Q: The target is an ArsR family transcriptional regulator from Oceanospirillales.

Target sequence: MNTHQLAKAFKALSNENRLAIYLEILRHREGLLKPDAPQCGGGCMLADIISSLNIGAPTVSHHMKELINADLIEVEKQGKFLLCRINADTQLELEQFFSLSGQIQLESELTPAR

Starting minibinder: NKKKKKKKKKERNLKLFRRMIEAYAKSKGIDPKRFVSKHVEVIKEVLDEDDEEILTEEEVKNIAFFIFFMLDNQ

A model of the two together, with the target as the first chain:
């Protein structure tokens, strides 16, 4: 991902409501890596996002479109429900951006080898 | 004129971002000078766009909070 794509992602996340929505989806991805939901690839239902955030459903839908346009999330329809997931390629590049800035978690790389 | 005005706004945004990063580093016990230098250089490249859209101070703050969230959850 180039700096232009990073700038688009940061600009999309500059809105307080869009930031909250993205972080909630990201937190659900972390929870979905637990045994309760291993099969969906880290997605969560839009209804769960709405119930966790005090944001009206029409407002959430508008901000979801902006997040999709910035390649931050993907949406898949499952019957009458919407499954939301983090765009894995974009998230990987965001994680690499922060690692390149020198804030490295040394605990995982400095585990006592012997 | 427009170019000069945009440059001033970009410098204001970078100063604000730098101050927020310094406060975050201090709160985590990280050397602010070393931490700020690395993050400022990278985000400067991200914020250095030659278009007419310049971030507001609130937008800069939201970006900084996202960065802090990502750093806290790595």
């Amino acid at each position: 991902m180039n700096t232009h794509q990073l700038a688009k992602a940061f600009k999309a996340l500059s809105n307080e409501n869009r930031l909250a929505i993205y972080l909630e989806i990201l937190r659900h991805r972390e929870g979905l890596l637990k045994p309760d939901a291993p099969q969906c690839g880290g997605g969560c239902m839009l209804a769960d996002i709405i119930s966790s955030l005090n944001i009206g459903a029409p407002t959430v839908s508008h901000h979801m479109k902006e997040l999709i346009n910035a390649d931050l999330i993907e949406v898949e329809k499952q019957g009458k429900f919407l499954l939301c997931r983090i765009n894995a390629d974009t998230q990987l590049e965001l994680e690499q951006f922060f690692s390149l800035s020198g804030q490295i978690q040394l605990e995982s790389e400095l585990t006592p080898a012997r | 004129n427009k170019k000069k005005k945009k440059k001033k706004k970009k410098e204001r945004n970078l100063k604000l971002f730098r101050r927020m990063i310094e406060a975050y580093a201090k709160s985590k016990g990280i050397d602010p000078k070393r931490f700020v230098s690395k993050h400022v250089e990278v985000i400067k490249e991200v914020l250095d766009e030659d278009d007419e859209e310049i971030l507001t101070e609130e937008e800069v703050k939201n970006i900084a909070f996202f960065i802090f969230f990502m750093l806290d959850n790595q």

All structures and binding effects here come from computation, not measurement.

Substituting Glu45→Leu and Gln74→Gly in the binder would impair recognition of the target. True?

A: Not true; predicted recognition stays steady. Binder position 45 only grazes target Thr3 with either side chain, and Gly74 gives up faint contacts around target Phe98. Both positions seem peripheral here. The starting sequence remains the working design.

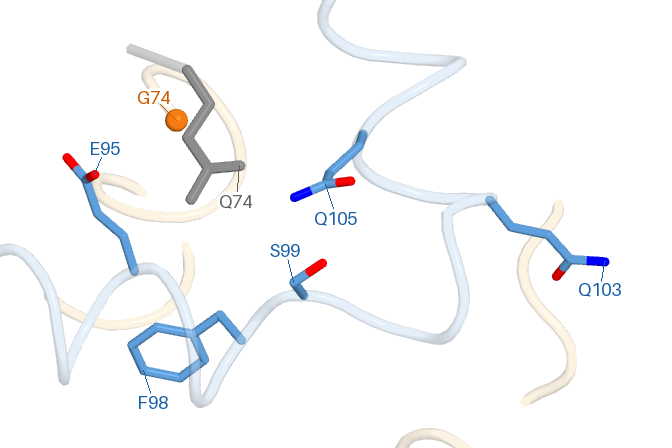
Gln74→Gly near target Glu95, Phe98 and Ser99, with the old side chain gray, the new orange and target residues blue. Each close-up shows one of several predicted models, with close polar atoms joined by dashes; the text follows the consensus of the predictions, so the two can differ.

Q: Tell me what Phe35→Leu, Glu53→Arg and Phe66→Thr do to affinity.

A: They lower predicted affinity sharply, leaving no reliable bound structure. Binder Phe35 and Glu53 have little contact to lose, but Phe66 nestles among target Phe10, Leu13, Leu19, Tyr22, Leu23 and Phe98. Small, polar threonine probably cannot fill that hydrophobic pocket, though its effect isn't isolated.

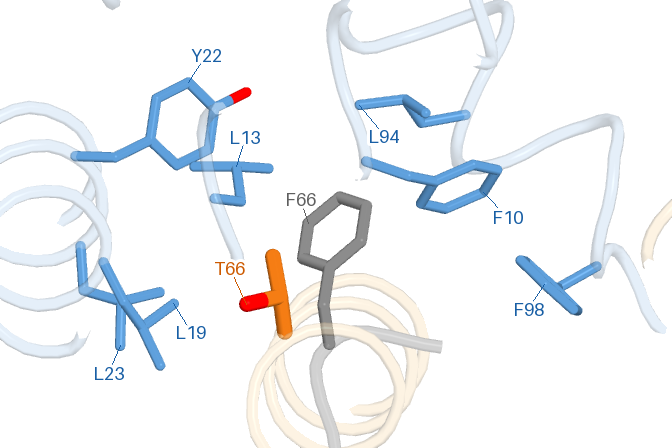
Phe66→Thr among target Phe10, Leu13, Leu19, Tyr22, Leu23 and Phe98.

Q: Does the binder bind better with Ile30→Ala?

A: No, about the same in the model. The binder's loop residue Ile30 has no lasting target contact. Alanine meets target Leu106, as does binder Phe35, without evident benefit, so the substitution isn't kept.

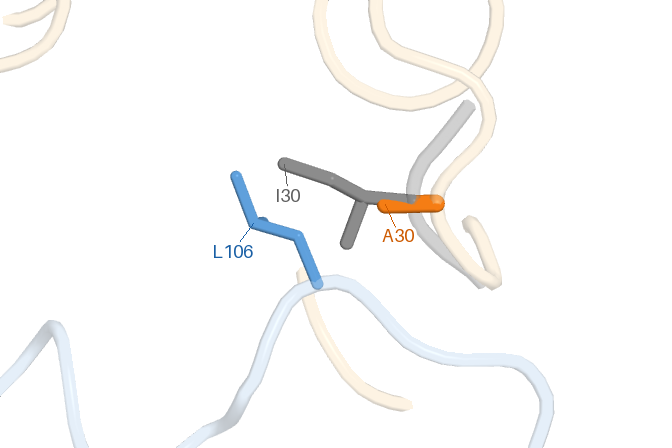
Ile30→Ala near target Leu106, with the old binder overlaid on the new pose.

Q: Is the mutant with Glu59→Ile and Phe69→Ala a gain or a loss?

A: A large predicted loss, with no convincing complex. In the binder's third helix, Glu59 rests on target Ser14, and Phe69 covers target Leu23, Leu26 and Arg27. Removing the ring plausibly uncovers those leucines, while isoleucine may suit the polar serine poorly. Either could be responsible.

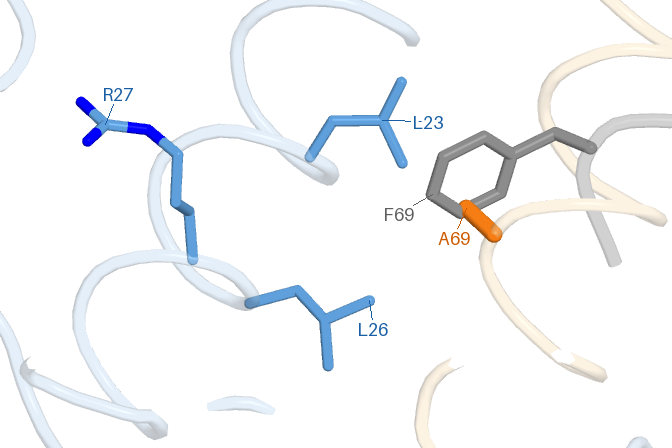
Phe69→Ala beside target Leu23, Leu26 and Arg27.

Q: Phe66→Met would impair recognition. True?

A: True, predicted recognition is severely impaired, and the binder finds no dependable placement. This isolates binder position 66. Methionine is hydrophobic, yet fares badly, as did the threonine mutant, suggesting that the pocket around target Phe10 and Leu19 needs a broad, rigid ring.

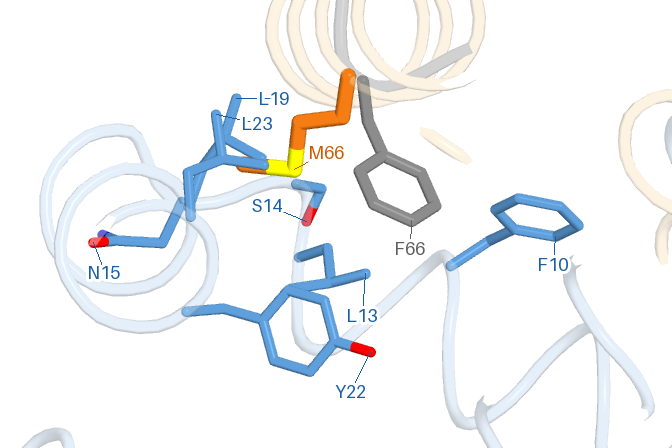
Phe66→Met near target Phe10, Leu13, Leu19 and Tyr22, with the mutant overlaid on the earlier pose.

Q: What do His39→Leu and Ile63→Phe do to affinity?

A: They greatly lower the computed affinity, and no credible pose emerges. Leucine cannot make the hydrogen bond from binder His39 to target Ser101. Binder Ile63 sits against target Phe10 and Ser14, where a ring may be too bulky. The two effects can't be separated.

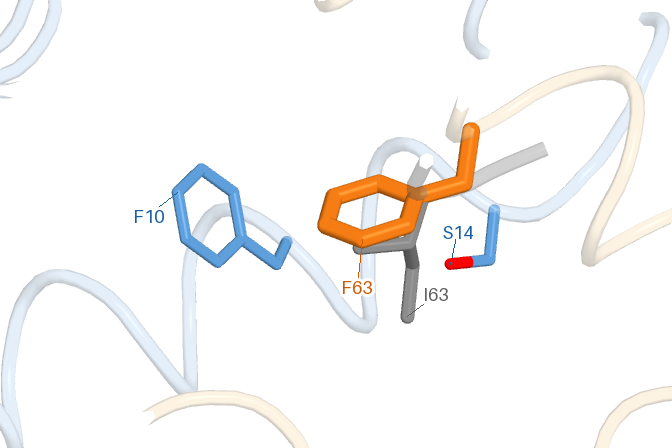
Ile63→Phe beside target Phe10 and Ser14.

Q: Is binding better with Phe35→Leu, Glu49→Arg and Met70→Ser?

A: No, it is predicted to be far worse, with the docking left uncertain. Binder Phe35 has no stable contact, Glu49 lies on target Ala7, and Met70 leans on target Phe98. Serine could forfeit that hydrophobic packing, and arginine could repel the target's nearby Lys8 and Lys11.

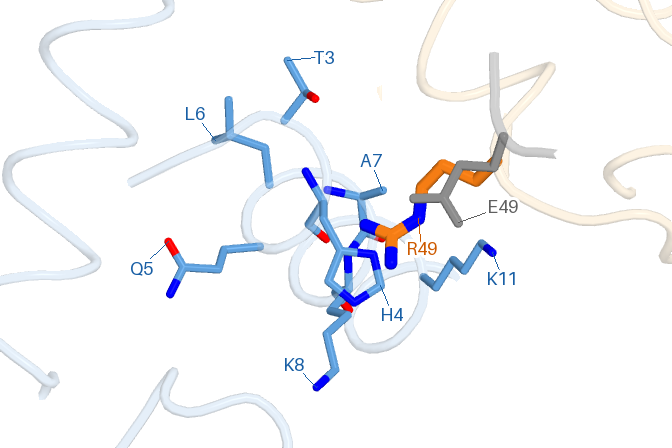
Glu49→Arg near target Ala7, Lys8 and Lys11, with the mutant overlaid on the earlier pose.

Q: Would you call His39→Met a gain or a loss?

A: A predicted gain. In the binder's second helix, position 39 loses its hydrogen bond and now only brushes target Ser101, while binder Ile30 settles against target Gln105. That bond is evidently dispensable, though the contacts don't explain the improvement. This mutant becomes the working design.

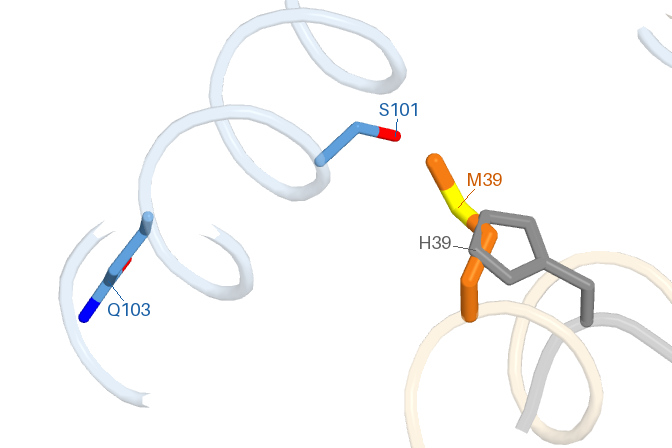
His39→Met near target Ser101 and Gln103.

Q: Ile30→Leu with Met70→Gln would impair recognition. True?

A: True, and heavily so in the prediction, which yields no trustworthy complex. Binder Ile30 touches target Gln105, and Met70 contacts target Phe98. Position 30 has already tolerated alanine, so suspicion falls on glutamine, which has roughly methionine's length but brings a polar amide to a hydrophobic surface.

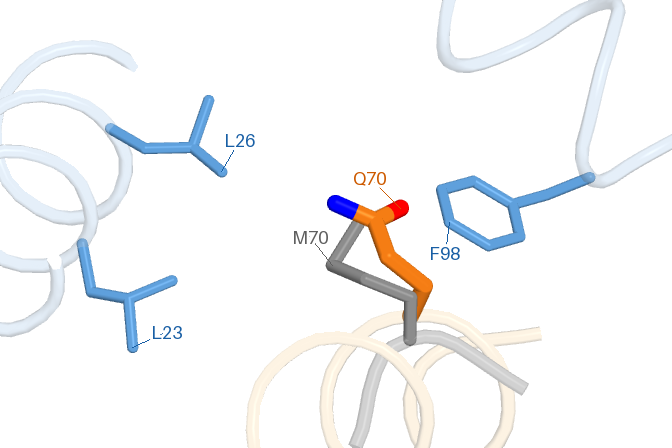
Met70→Gln near target Leu23, Leu26 and Phe98.

Q: Tell me how Asp31→Asn and Phe69→Tyr affect affinity.

A: They raise predicted affinity. Binder Tyr69 preserves the ring's contact with target Leu23. Asn31 removes a loop charge and skims target Thr111 as well as Ser108, and binder Glu49 gains contact with target Thr3. These small changes don't single out a cause. Both substitutions join the working design.

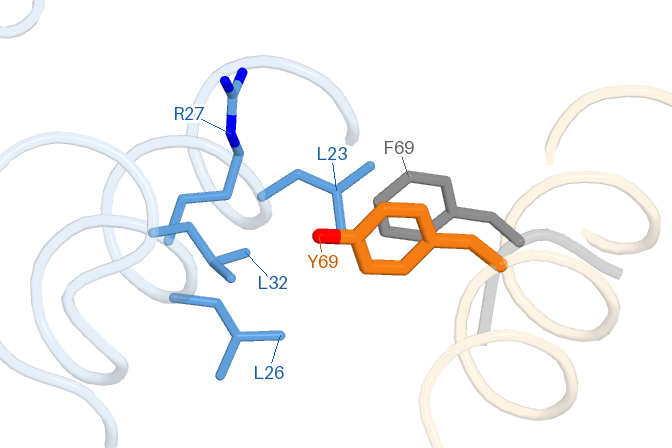
Phe69→Tyr beside target Leu23, Leu26 and Arg27.

Q: Does Lys15→Arg improve binding?

A: No, predicted binding is about the same. This position in the binder's first helix stays positively charged and makes no sustained target contact either way. Binder Glu49 loses its hold on target Thr3 at no apparent cost. Lys15 stays.

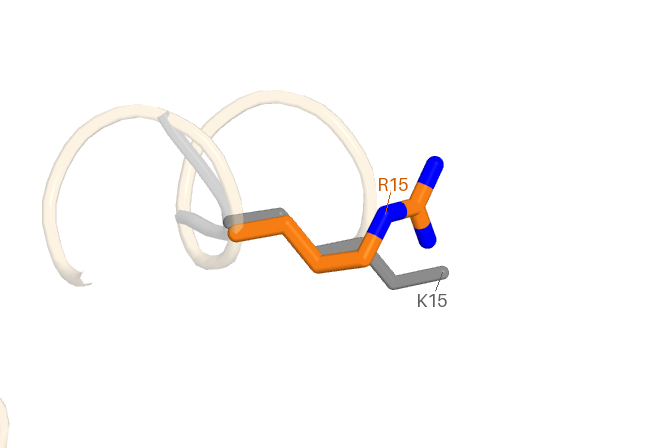
Lys15→Arg, with no target residue close enough to draw.

Q: Are Tyr24→Phe, Glu59→Asn and Met70→Phe together a gain or a loss?

A: A large loss, as modelled. Binder position 24 loses a faint touch on target Gln105, while Asn59 still meets target Ser14. Phe70 keeps target Phe98 but trades Leu26 for Leu94 and Glu95. The binder shifts, breaking its Arg34 salt bridge to target Glu107. The bulkier ring might force that move, but it isn't tested alone.

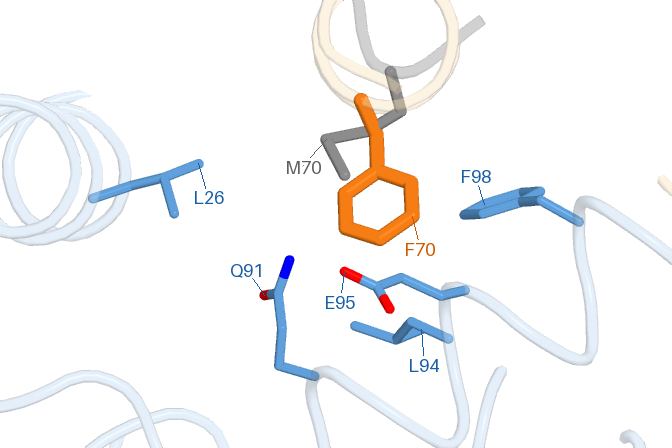
Met70→Phe among target Leu26, Leu94, Glu95 and Phe98.

Q: Tyr24→Met and Phe35→Glu would impair recognition. True?

A: True; the predicted drop is steep. In the working design, binder Phe35 lies against target Ile104 and Gln105, and Tyr24 grazes Gln105. Neither replacement holds a contact, and binder Ile30, Arg34 and Lys38 lose contacts too. Replacing a hydrophobic ring with a charge may loosen this whole edge, though Met24 could contribute.

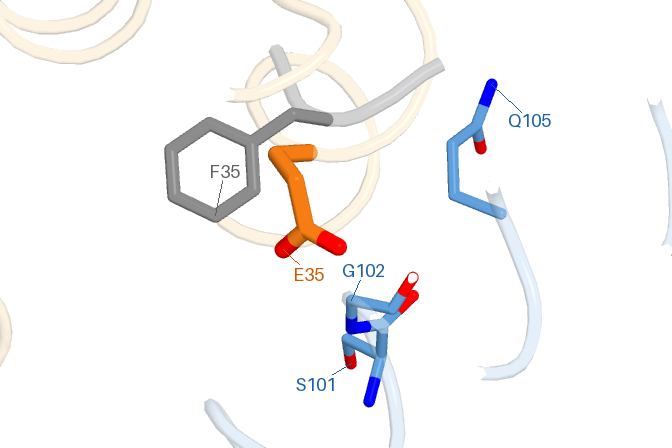
Phe35→Glu near target Ser101 and Gln105, with the old binder overlaid on the new pose.

Q: What happens to affinity with Phe35→His, Tyr69→Val and Leu71→Glu?

A: Predicted affinity falls drastically, and no bound arrangement is well supported. Binder Phe35 covers target Ile104 and Gln105, Tyr69 covers Leu23, and Leu71 meets Phe98 and Ser101. The replacements are respectively more polar, shorter and charged, so each could weaken hydrophobic packing.

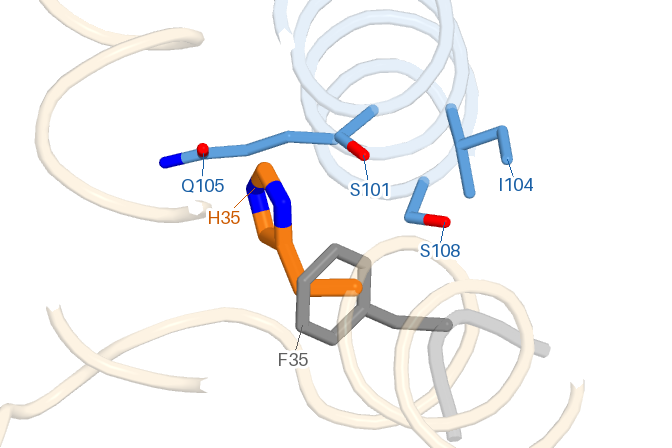
Phe35→His near target Ile104 and Gln105, with the mutant overlaid on the earlier pose.

Q: Does the binder do better with Glu59→Asp, Ile67→Leu and Met70→Val?

A: No, far worse by prediction, without a settled pose. Binder Glu59 reaches target Ser14, Ile67 contacts Phe97 and Phe98, and Met70 spans Leu26 and Phe98. The substitutions preserve chemical character but shorten or reshape the side chains, suggesting that fit matters at one or more of these sites.

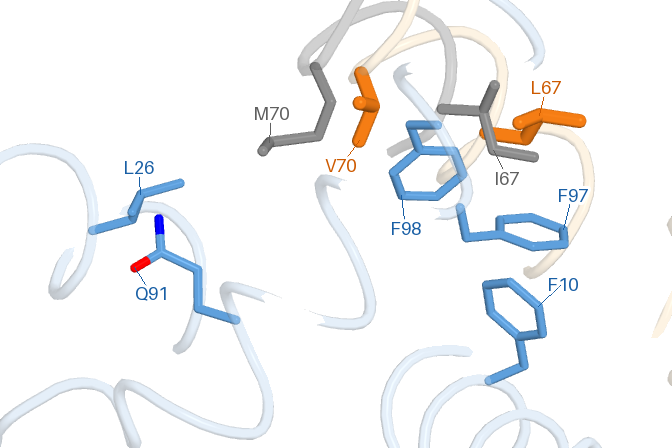
Ile67→Leu and Met70→Val near target Leu26, Phe97 and Phe98.

Q: Is Glu53→Gln a gain or a loss?

A: Seemingly neither; a predicted wash. The binder's loop residue Glu53 forms a salt bridge with target Lys11, which neutral glutamine merely brushes. Water may compete for this charge pair, leaving it worth little. The working design keeps Glu53.

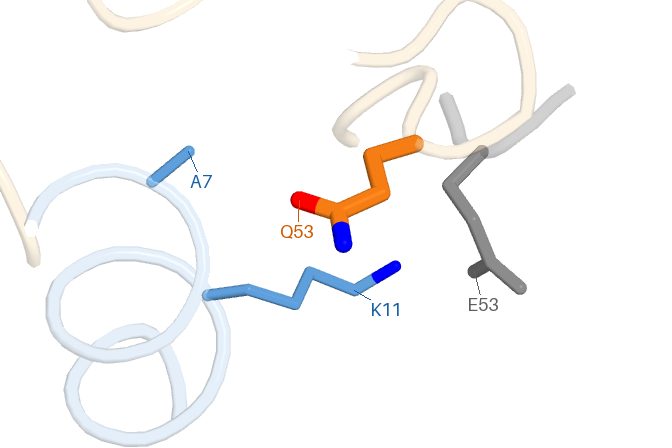
Glu53→Gln near target Ala7 and Lys11.

Q: Ile30→Leu, Arg34→Leu and Ile43→Met would impair recognition. True?

A: Not true; predicted recognition improves. Binder position 30 leaves target Gln105 and Ser108, position 34 loses its salt bridge to Glu107, and position 43 stops grazing Phe97. None of the new residues holds a contact. Instead the binder shifts, bringing its Met39 onto target Phe97 and its Val42 onto target Leu6 and Ala7. That repacking may explain the gain, and all three substitutions enter the working design.

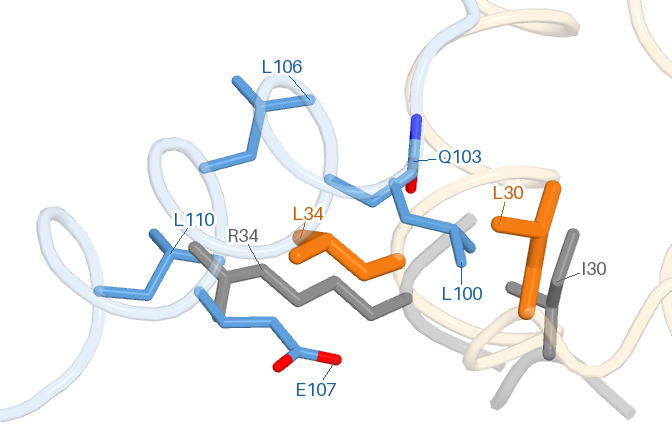
Ile30→Leu and Arg34→Leu near target Leu106 and Glu107, with the old binder overlaid on the new pose.

Q: Tell me what Glu49→Lys and Leu55→Trp do to affinity.

A: They lower it, in the model. Binder position 49 moves from grazing target Lys11 to resting on Ala7, and Trp55 extends beyond target Lys11 to Phe10 and Ser14. However, binder Val42 leaves target Leu6, Ala7 and Phe10 for Phe97. Tryptophan may disturb the helix's seating, or the added positive charge may sit poorly near target Lys11.

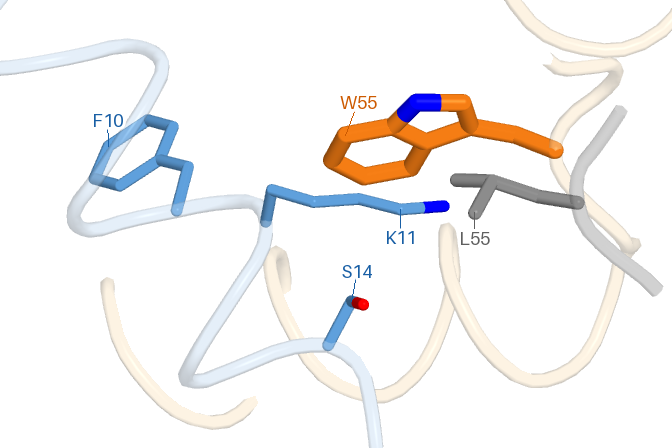
Leu55→Trp beside target Phe10, Lys11 and Ser14.

Q: Which design is best overall?

A: The one carrying Ile30→Leu, Asp31→Asn, Arg34→Leu, His39→Met, Ile43→Met and Phe69→Tyr. It is predicted to bind far better than the start, with a confidently modelled interface.

Its sequence: NKKKKKKKKKERNLKLFRRMIEAYAKSKGLNPKLFVSKMVEVMKEVLDEDDEEILTEEEVKNIAFFIFYMLDNQ

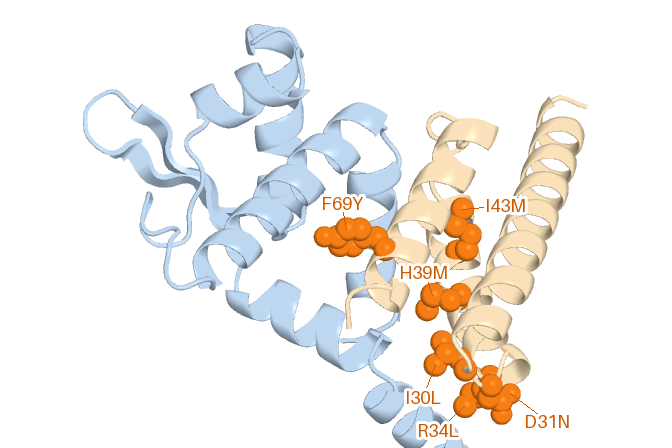
The final complex, target pale blue and binder pale orange, with side chains that differ from the start as orange spheres.

Q: What does this target want from a binder?

A: The predictions favor two helices presenting well-fitted hydrophobic side chains. The clearest preference is binder Phe66, which ends up against target Phe10, Leu13, Leu19 and Leu94. Around it, they favor an aromatic at binder position 69 over target Leu23 and Leu26, flexible Met70 against target Leu94 and Phe98, and aliphatic Ile63, Ile67 and Leu71 along target Phe10 and Phe98.

On the binder's second helix, Phe35 meets target Phe98, Met39 covers Phe10 and Phe97, and compact Val42 and Val46 fit around Ala7 and Phe10. Among polar contacts, binder Glu59 rests on target Ser14 and Asn62 hydrogen-bonds to its backbone, though Asn62 is never varied.

The predictions discourage losing the rings at binder positions 35, 66 and 69, adding polarity at 70 or 71, adding bulk at 55, 63 or 70, and placing positive charge at 49. Except for position 66, those warnings rest on combined substitutions. Salt bridges to target Lys11 and Glu107 appear expendable.